User: How can a binder grip a surface where greasy side chains lie among charged ones, beside a strand whose backbone offers hydrogen bonds? My target is human anterior gradient protein 3, and my binder is a nanobody.

Target: IAIKKEKRPPQTLSRGWGDDITWVQTYEEGLFYAQKSKKPLMVIHHLEDCQYSQALKKVFAQNEEIQEMAQNKFIMLNLMHETTDKNLSPDGQYVPRIMFVDPSLTVRADIAGRYSNRLYTYEPRDLPLLIENMKKALRLIQSEL

Starting nanobody: EVQLVESGGGVVQPGGSLRLSCAASGFTLSDYYVYWYRQAAGIERELIAAIDTGGRIFYVDSVKGRFTISRDNSENTMYLQMNSLRAEDTGLYYCARLVPRRLPYGFVRYTFSWGQGTLVTVSS

A model of the two together, with the target as the first chain:
């Protein structure tokens, strides 16, 4: 009798943020599917050699509630560079950065973290706030239609 | 005078090649997310390939290895080289860009802005 362990093929674009999440490859693909599916898009900008990016990635990938929401309720994108789009970086350049875009393709710059000089970054201790902000992104969609 | 104009479509046999062009006027192509979509009859548009503002390139799996997107910033033109064409590649090919718009209260919304399309027919 063969061993029945289902092995998930590694996703080429998870980059350590969670292999069970379906990751789109580009911002335009993310916007297209967010609009089509009526799901919000979550955009994570990070760098391989950034210790803050790496620290957040580890706790993000291990948090079951975040992983479940990301798998089932969001279009997910991670980009291993700083953004060149000022509409995704309204308060300057830094990583890690997490922005939300709703299905009308509106950048939700009003969904912010706790640091006034880096509104869209999160530290590992801020995962409860990230969870709440993900839920806020979902609530805003439900209230529109 | 803001335009995206596709050209280079035509009739070709399976296994053949075509090179599509997307000439931009009225704006600088490298300032925008730009991409190729295609639409077969009775099917919704599907993304083929894209270039972001930093020049990073994406292909969907069904065309990877056969199609090559490129951009010539000095000519303000994007290209799609299509090799090893199949009947399934038949369709109307659009180039497009994402256009950010300011909304009230400082919000920004993207819209997709499309060219007119160029027809590619792959038939034996």
């Amino acid at each position: 009798i063969a061993i029945k362990k289902e092995k998930r093929p590694p996703q080429t674009l998870s980059r350590g943020w969670g292999d069970d999440i379906t990751w789109v490859q580009t911002y335009e693909e993310g916007l297209f599917y967010a609009q089509k599916s009526k799901k919000p898009l979550m955009v994570i900008h990070h760098l391989e050699d950034c210790q803050y990016s790496q620290a957040l990635k580890k706790v993000f990938a291990q948090n079951e509630e975040i992983q479940e929401m990301a798998q089932n309720k969001f279009i997910m994108l991670n980009l291993m560079h700083e953004t060149t789009d000022k509409n995704l970086s309204p308060d300057g350049q830094y990583v890690p950065r997490i922005m939300f875009v709703d299905p009308s393709l509106t950048v939700r710059a009003d969904i912010a973290g706790r640091y006034s000089n880096r509104l869209y970054t999160y530290e590992p201790r801020d995962l409860p706030l990230l969870i709440e902000n993900m839920k806020k992104a979902l609530r805003l969609i439900q209230s529109e239609l | 005078e803001v335009q995206l104009v596709e050209s280079g479509g035509g009739v070709v046999q399976p296994g053949g090649s075509l090179r599509l062009s997307c000439a931009a006027s009225g704006f600088t192509l490298s300032d925008y997310y730009v991409y190729w979509y295609r639409q077969a009859a009775g099917i919704e548009r599907e993304l083929i390939a894209a270039i972001d503002t930093g020049g990073r390139i994406f292909y969907v799996d069904s065309v990877k290895g056969r199609f090559t997107i490129s951009r010539d910033n000095s000519e303000n033109t994007m290209y799609l080289q299509m090799n090893s064409l199949r009947a399934e590649d038949t369709g109307l090919y659009y180039c497009a860009r994402l256009v950010p718009r300011r909304l009230p209260y400082g919000f920004v919304r993207y819209t997709f802005s499309w060219g007119q399309g160029t027809l590619v027919t792959v038939s034996s």

Model: It has to cover the nonpolar patches while giving buried polar groups partners. Every structure here is predicted, and every verdict on binding is computed from those models rather than measured. Numbering is sequential along each chain, with no antibody scheme.

At the start, CDR3 residues Val108 and Tyr110 pair their backbones with target Val107 and Leu105. The Tyr110 side chain rests against target Tyr27, Leu31 and Val107 and hydrogen-bonds to target Asp85.

User: What happens to the nanobody with proline in place of Ile57 and leucine in place of Tyr110?

Model: This mutant is predicted to be very damaging. Ile57 has no stable contact to lose, whereas leucine removes the ring and hydroxyl of Tyr110. No reliable complex emerges, so neither swap can be singled out.

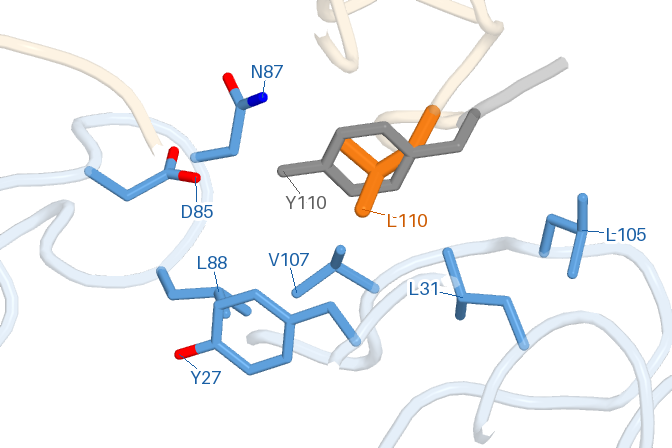
Leucine (orange, new) in place of Tyr110 (gray, old), with target residues including Tyr27, Leu31 and Asp85 in blue. Only one of the repeated predictions is pictured each time, with dashes for its possible hydrogen bonds; the description keeps to bonds found in a majority of the models.

User: And leucine in place of Phe107, glutamine in place of Val108 and arginine in place of Tyr110?

Model: Predicted binding falls sharply. Originally Phe107 lies against target Thr106 and Asp110, and Val108 against target Asn87. Arginine may suit the nonpolar surroundings of Tyr110 poorly, but the mutant's placement is too uncertain to tell.

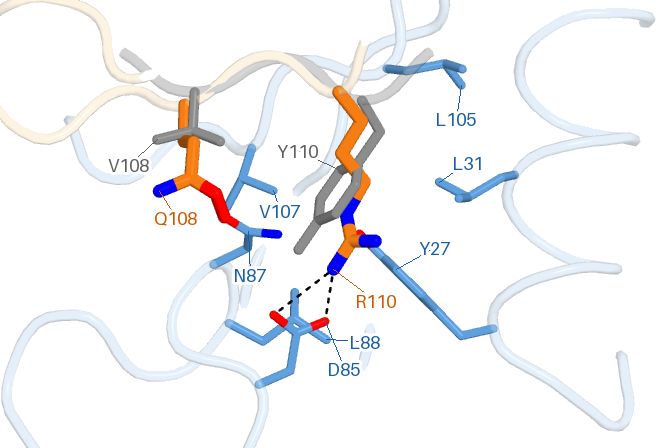
Arginine in place of Tyr110 and glutamine in place of Val108, with target Leu31, Asn87 and Val107.

User: What about lysine in place of Arg109 with leucine in place of Tyr110?

Model: The pair is predicted to diminish binding greatly. Arg109 lies along target residues 104 to 106, hydrogen-bonding at both ends. Lysine keeps the charge but lacks arginine's broad tip; no dependable pose shows what it does instead.

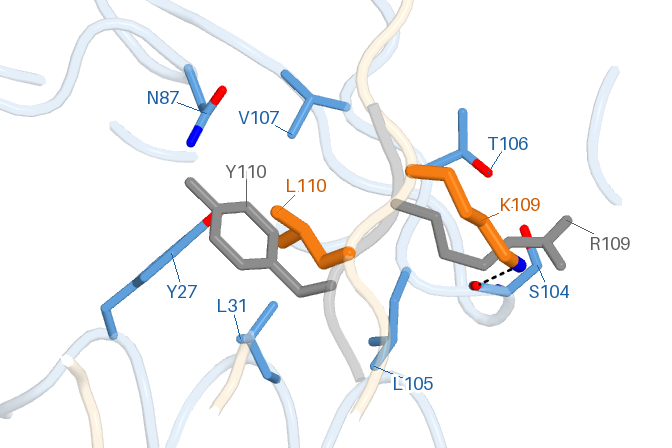
Leucine in place of Tyr110 and lysine in place of Arg109, with target Ser104, Leu105 and Thr106.

User: Tyrosine in place of Ile51, serine in place of Arg56 and glutamate in place of Phe107?

Model: Severe damage is predicted, with no trustworthy pose. Beforehand, Ile51 grazes target Glu28 and Arg56 leans on target His81. Glutamate near target Asp110 could be repelled, though that is only an inference.

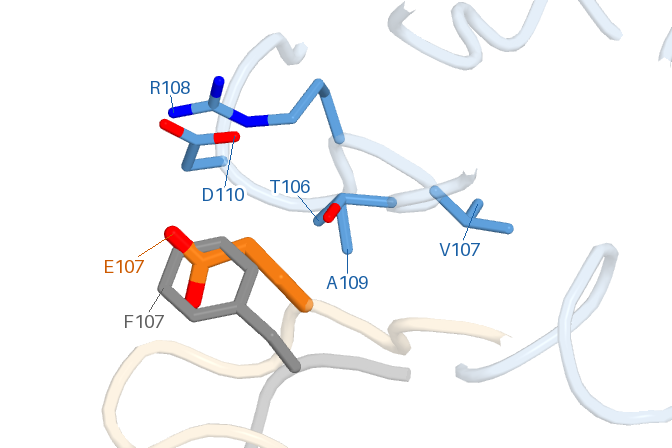
Glutamate in place of Phe107, with target Thr106, Arg108 and Asp110.

User: Suppose tyrosine in place of Ile51 comes with leucine in place of Arg102 and lysine in place of Phe107?

Model: That is also predicted to be very damaging, again without a settled pose. Arg102 has no lasting contact to lose. Both charges at binder position 107 have fared badly, but the shared Tyr51 could be responsible.

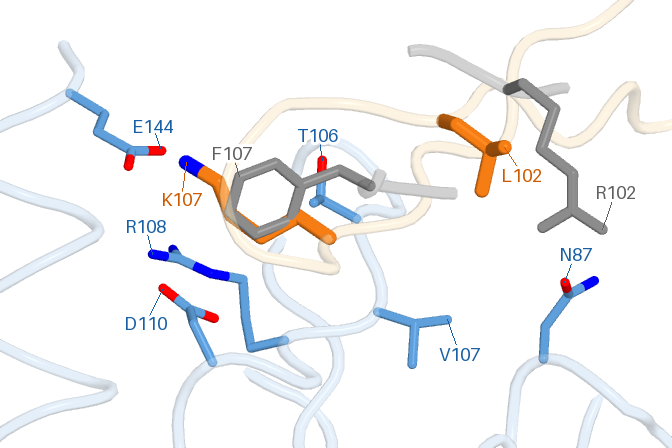
Lysine in place of Phe107 and leucine in place of Arg102, with target Thr106, Asp110 and Glu144.

User: How about glycine in place of both Tyr105 and Phe107, plus lysine in place of Arg109?

Model: Expected binding is much diminished. Position 105 stays out of steady contact, Gly107 only brushes the target, and Lys109 bonds to target Ser104 while losing arginine's packing and its bond to target Thr106. Two glycines may also loosen the loop.

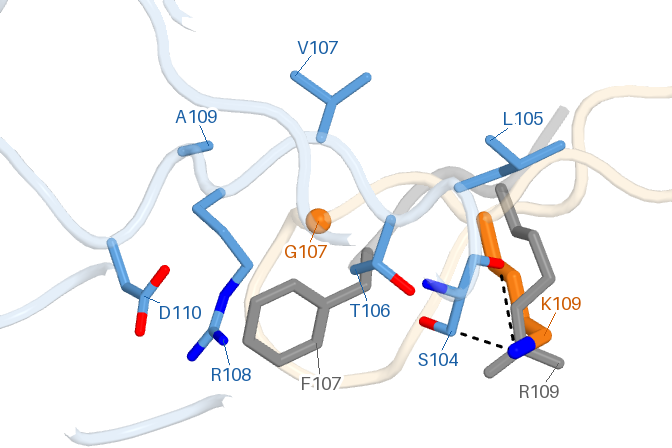
Lysine in place of Arg109 and glycine in place of Phe107, with target Ser104 through Asp110.

User: What of arginine in place of Thr53, asparagine in place of Phe107 and leucine in place of Tyr110?

Model: This mutant is predicted to boost binding and becomes the running best, carrying all three swaps forward. Asn107 hydrogen-bonds to target Asp110 and to the backbone of target Ala109 and Asp110, which a phenyl ring cannot do. That plausibly outweighs the bonds lost from position 53 to target Thr84 and from position 110 to target Asp85. Leu110 keeps the backbone pairing and touches target Leu31 and Val107, so leucine can fit here.

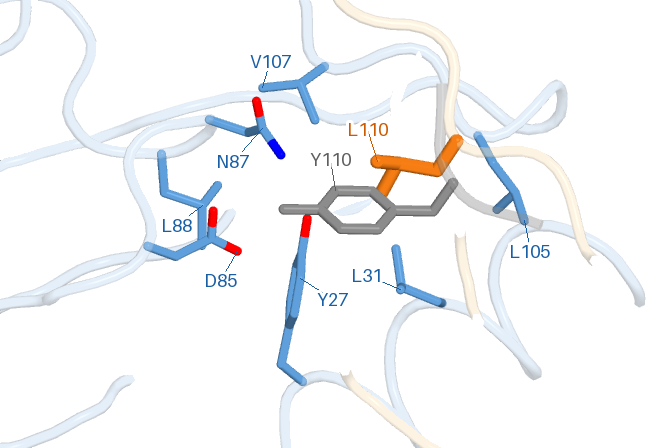
Leucine in place of Tyr110, with target Leu31, Leu105 and Val107.

User: From there, leucine in place of the binder's Tyr33 and isoleucine in place of Val108?

Model: The pair is predicted to be tolerated, leaving the running best unchanged. Leu33 still meets target Tyr27 and Glu28 but gives up the bond to target Asp85, while Ile108 reproduces valine's contacts. A new salt bridge from Arg56 to target Glu82 may compensate.

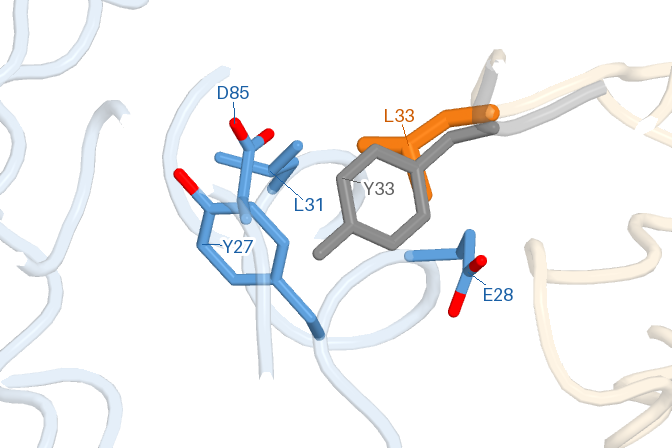
Leucine in place of binder Tyr33, with target Tyr27, Glu28 and Asp85.

User: And phenylalanine in place of Tyr33, proline in place of Ile57 and lysine in place of Arg109?

Model: Together they are predicted to be slightly advantageous, and all enter the running best. The binder shifts: Phe33 leaves target Tyr27 and Asp85 for target Phe32, which Ala50 also reaches. Lys109 retains the bond to target Ser104's backbone and adds one to target Glu144's. Pro57 makes no stable contact. Pro57 and Leu110, very damaging together earlier, now coexist, so context seems to matter.

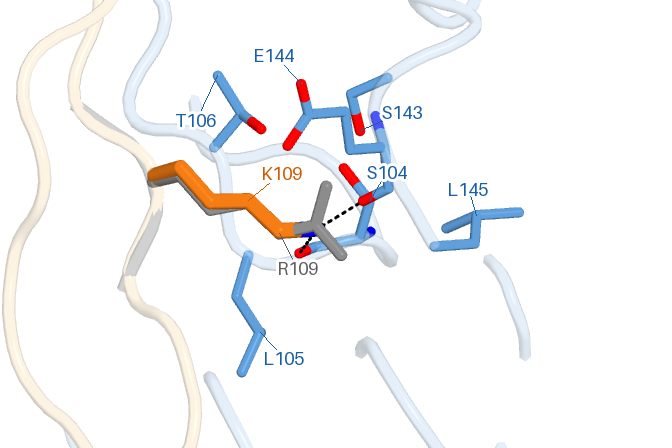
Lysine in place of Arg109, with target Ser104 and Glu144.

User: What follows from tyrosine in place of Arg53, isoleucine in place of Asn107 and asparagine in place of Lys109?

Model: A large loss of binding is predicted. Tyr53 trades a salt bridge with target Glu28 for a hydrogen bond, Asn109 moves to target Thr106, and Ile107 loses asparagine's contacts. Val108's backbone pairing disappears too, suggesting that the loop is peeling away.

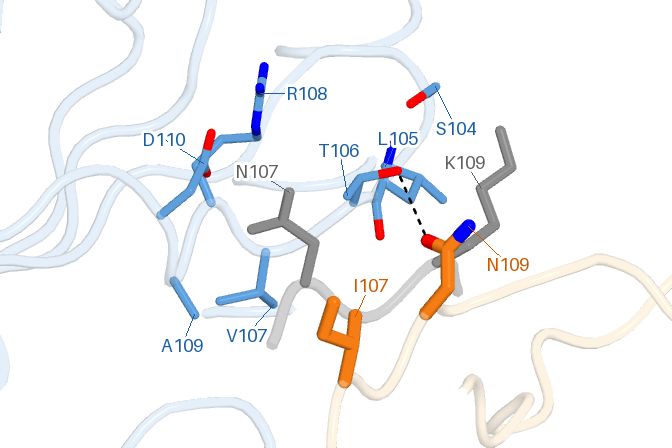
Asparagine in place of Lys109 and isoleucine in place of Asn107, with target Ser104 through Asp110.

User: Histidine in place of Ala50, serine in place of Leu103 and phenylalanine in place of Tyr105?

Model: These are predicted to be highly damaging, and no credible complex forms. Leu103 and Tyr105 only skim the target, but Ala50 sits against target Phe32, where histidine may be too bulky.

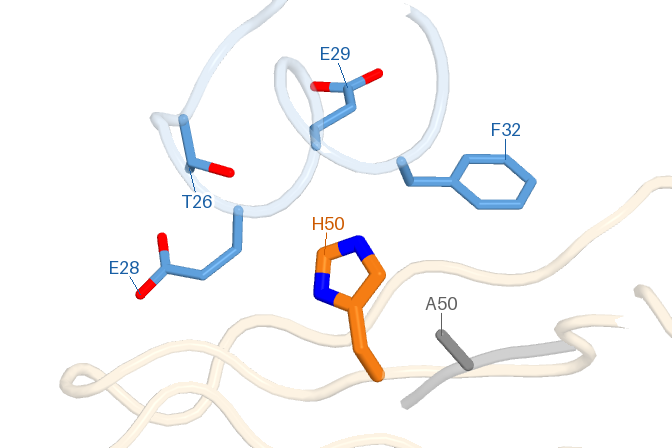
Histidine in place of Ala50, with target Glu28, Glu29 and Phe32.

User: What about lysine in place of both Arg101 and Arg102, with isoleucine in place of Val108?

Model: Predicted binding is essentially unchanged, and the running best stays. Both arginines contribute little contact, as do the lysines. Ile108 again preserves contact with target Asn87 and the backbone pairing, consistent with branched nonpolar residues suiting a strand.

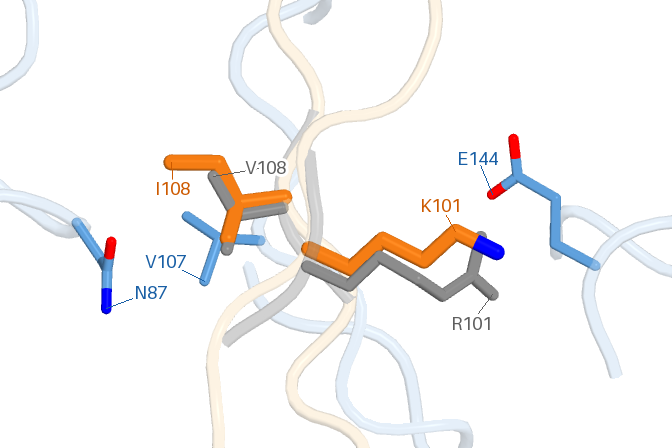
Isoleucine in place of Val108 and lysine in place of Arg101, with target Asn87, Val107 and Glu144.

User: And valine in place of Tyr35, threonine in place of Val108 and serine in place of Leu110?

Model: This mutant is predicted to diminish binding. The binder repositions, Val35 loses tyrosine's light contacts, and both backbone pairings vanish. Serine is probably too small and polar to cover target Leu31, Leu105 and Val107 as leucine does, although its effect is not isolated.

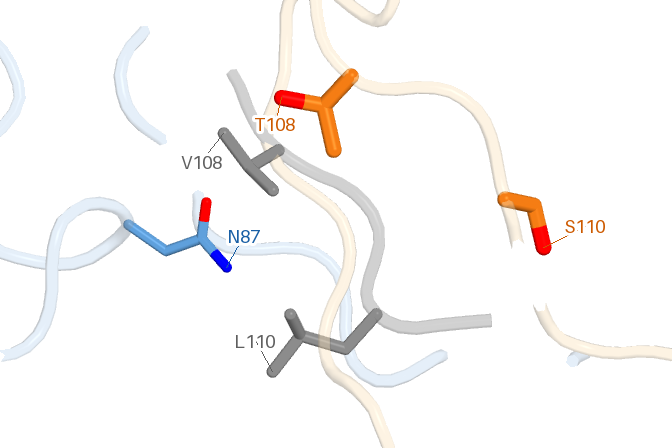
Serine in place of Leu110 and threonine in place of Val108, with target Asn87 and the old binder overlaid on the new pose.

User: How do tyrosine in place of Phe33, proline in place of Asn107 and histidine in place of Phe112 fare?

Model: They are predicted to be severely damaging. Pro107 touches target Asp110 but cannot donate hydrogen bonds, and His112 has only a faint version of phenylalanine's contact with target Leu105. Binder Tyr33 leaves target Phe32 for target Tyr27 and Leu31. Any of these could contribute.

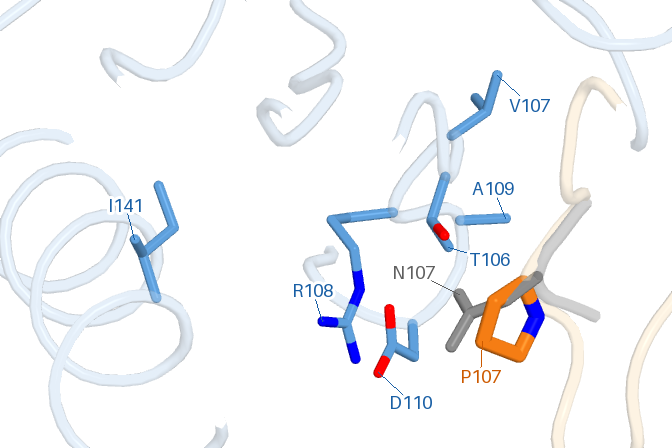
Proline in place of Asn107, with target Arg108, Ala109 and Asp110.

User: What about serine in place of Arg53 and tyrosine in place of Leu110?

Model: The pair is predicted to be advantageous, and both swaps join the running best. Ser53 replaces the salt bridge to target Glu28 with a hydrogen bond. Tyr110 keeps the backbone pairing and contacts with target Leu105 and Val107, and leaves target Leu31 to pack against and hydrogen-bond with target Tyr27. A ring with a polar tip seems suited to that patch, though serine may share the credit.

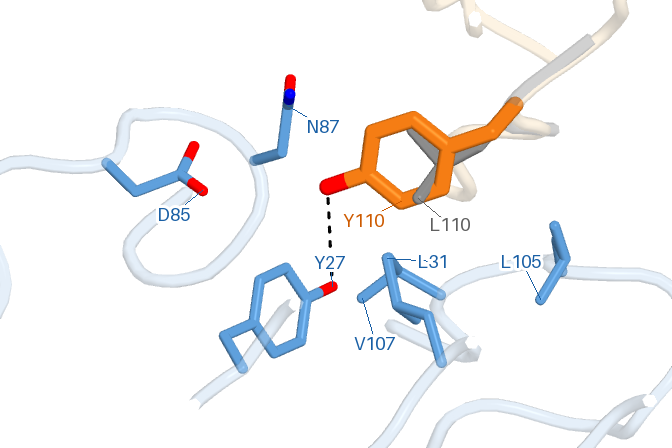
Tyrosine in place of Leu110, with target Tyr27, Leu105 and Val107.

User: Aspartate in place of Phe58 and arginine in place of Lys109?

Model: Modelled binding drops steeply. Phe58 covers target Glu29, Phe32 and Tyr33; aspartate bonds to that tyrosine but brings a negative charge beside the glutamate, a likely penalty. Arg109 touches target Thr106 and forfeits lysine's bond to target Ser104.

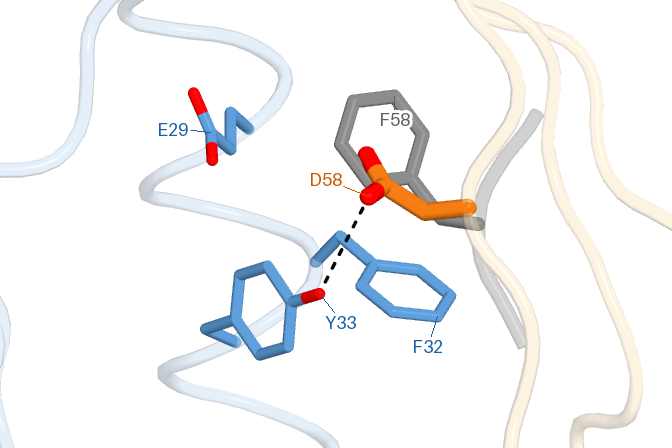
Aspartate in place of Phe58, with target Glu29, Phe32 and Tyr33.

User: What of threonine in place of Arg56, tyrosine in place of Asn107 and tryptophan in place of Lys109?

Model: The combination is predicted to diminish binding greatly. It removes Arg56's salt bridge to target Glu29 and two side chains that bond to the target's backbone. The large rings may crowd the strand, but there is no reliable pose to check.

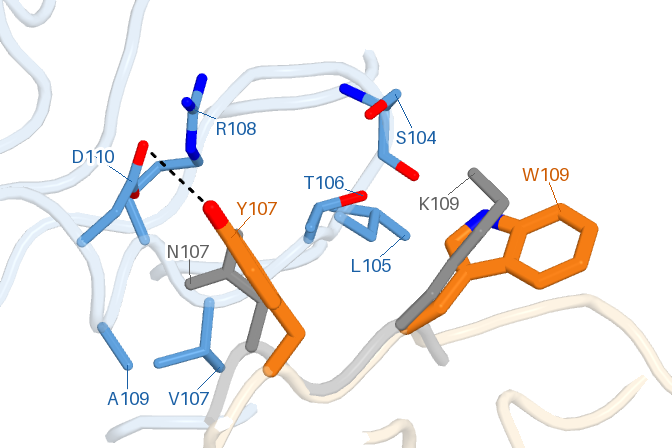
Tyrosine in place of Asn107 and tryptophan in place of Lys109, with target Ser104 through Asp110.

User: And phenylalanine in place of Tyr105, glutamate in place of Asn107 and serine in place of Phe112?

Model: This mutant is predicted to be damaging. Glu107 gains a salt bridge to target Arg108 but loses asparagine's bonds to the target's backbone. Ser112 lets go of target Leu105, and Phe105 loses marginal contacts. The new charge pair apparently cannot cover those losses.

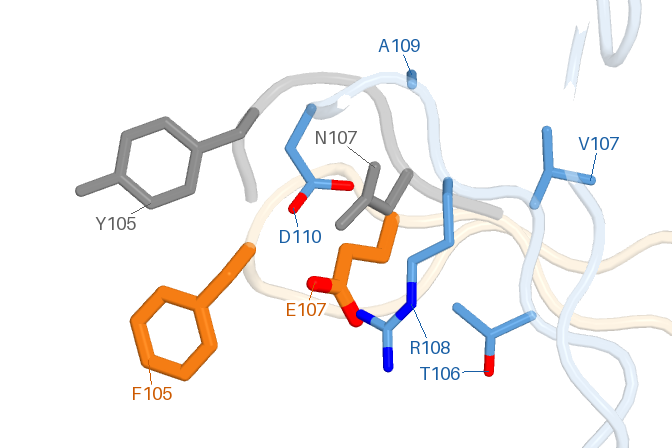
Glutamate in place of Asn107 and phenylalanine in place of Tyr105, with target Thr106, Arg108 and Asp110.

User: Which design is best overall, and what does this target want?

Model: The best carries Phe33, Ser53, Pro57, Asn107 and Lys109, with Tyr110 restored. It is predicted to bind far better than the start, with a confidently modelled interface.

Its sequence: EVQLVESGGGVVQPGGSLRLSCAASGFTLSDYFVYWYRQAAGIERELIAAIDSGGRPFYVDSVKGRFTISRDNSENTMYLQMNSLRAEDTGLYYCARLVPRRLPYGNVKYTFSWGQGTLVTVSS

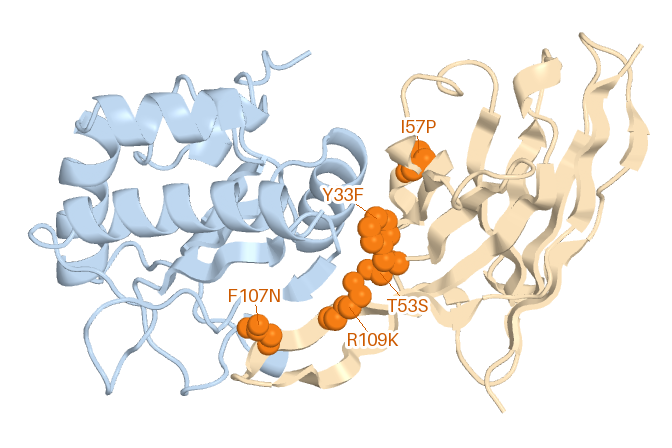
The final complex, with the target pale blue, the binder pale orange and side chains that differ from the start as orange spheres.

The predictions favor a CDR3 that pairs its backbone with the target's strand. They prefer asparagine at binder position 107, bonding to the backbone of target Ala109 and Asp110, and valine or isoleucine at 108. Binder position 109 suits lysine, or in some settings arginine, reaching target Ser104. Tyrosine or leucine at 110, along with Phe112, covers the nonpolar patch around target Leu105.

Against the target's helix, they favor binder Phe33, Leu47, a small Ala50 and Phe58 around target Phe32. Polar partners line the rim: Ser53 for target Glu28, Arg56 for target Glu29, Tyr35 and Tyr37 for target Gln35, and Asp61 for target Lys36.

Because every mutant combines swaps, these preferences are inferences. With that caution, the predictions argue against bulk at binder position 50, negative charge at 58, small polar side chains at 110 or 112, and giving up the hydrogen bonds of Asn107.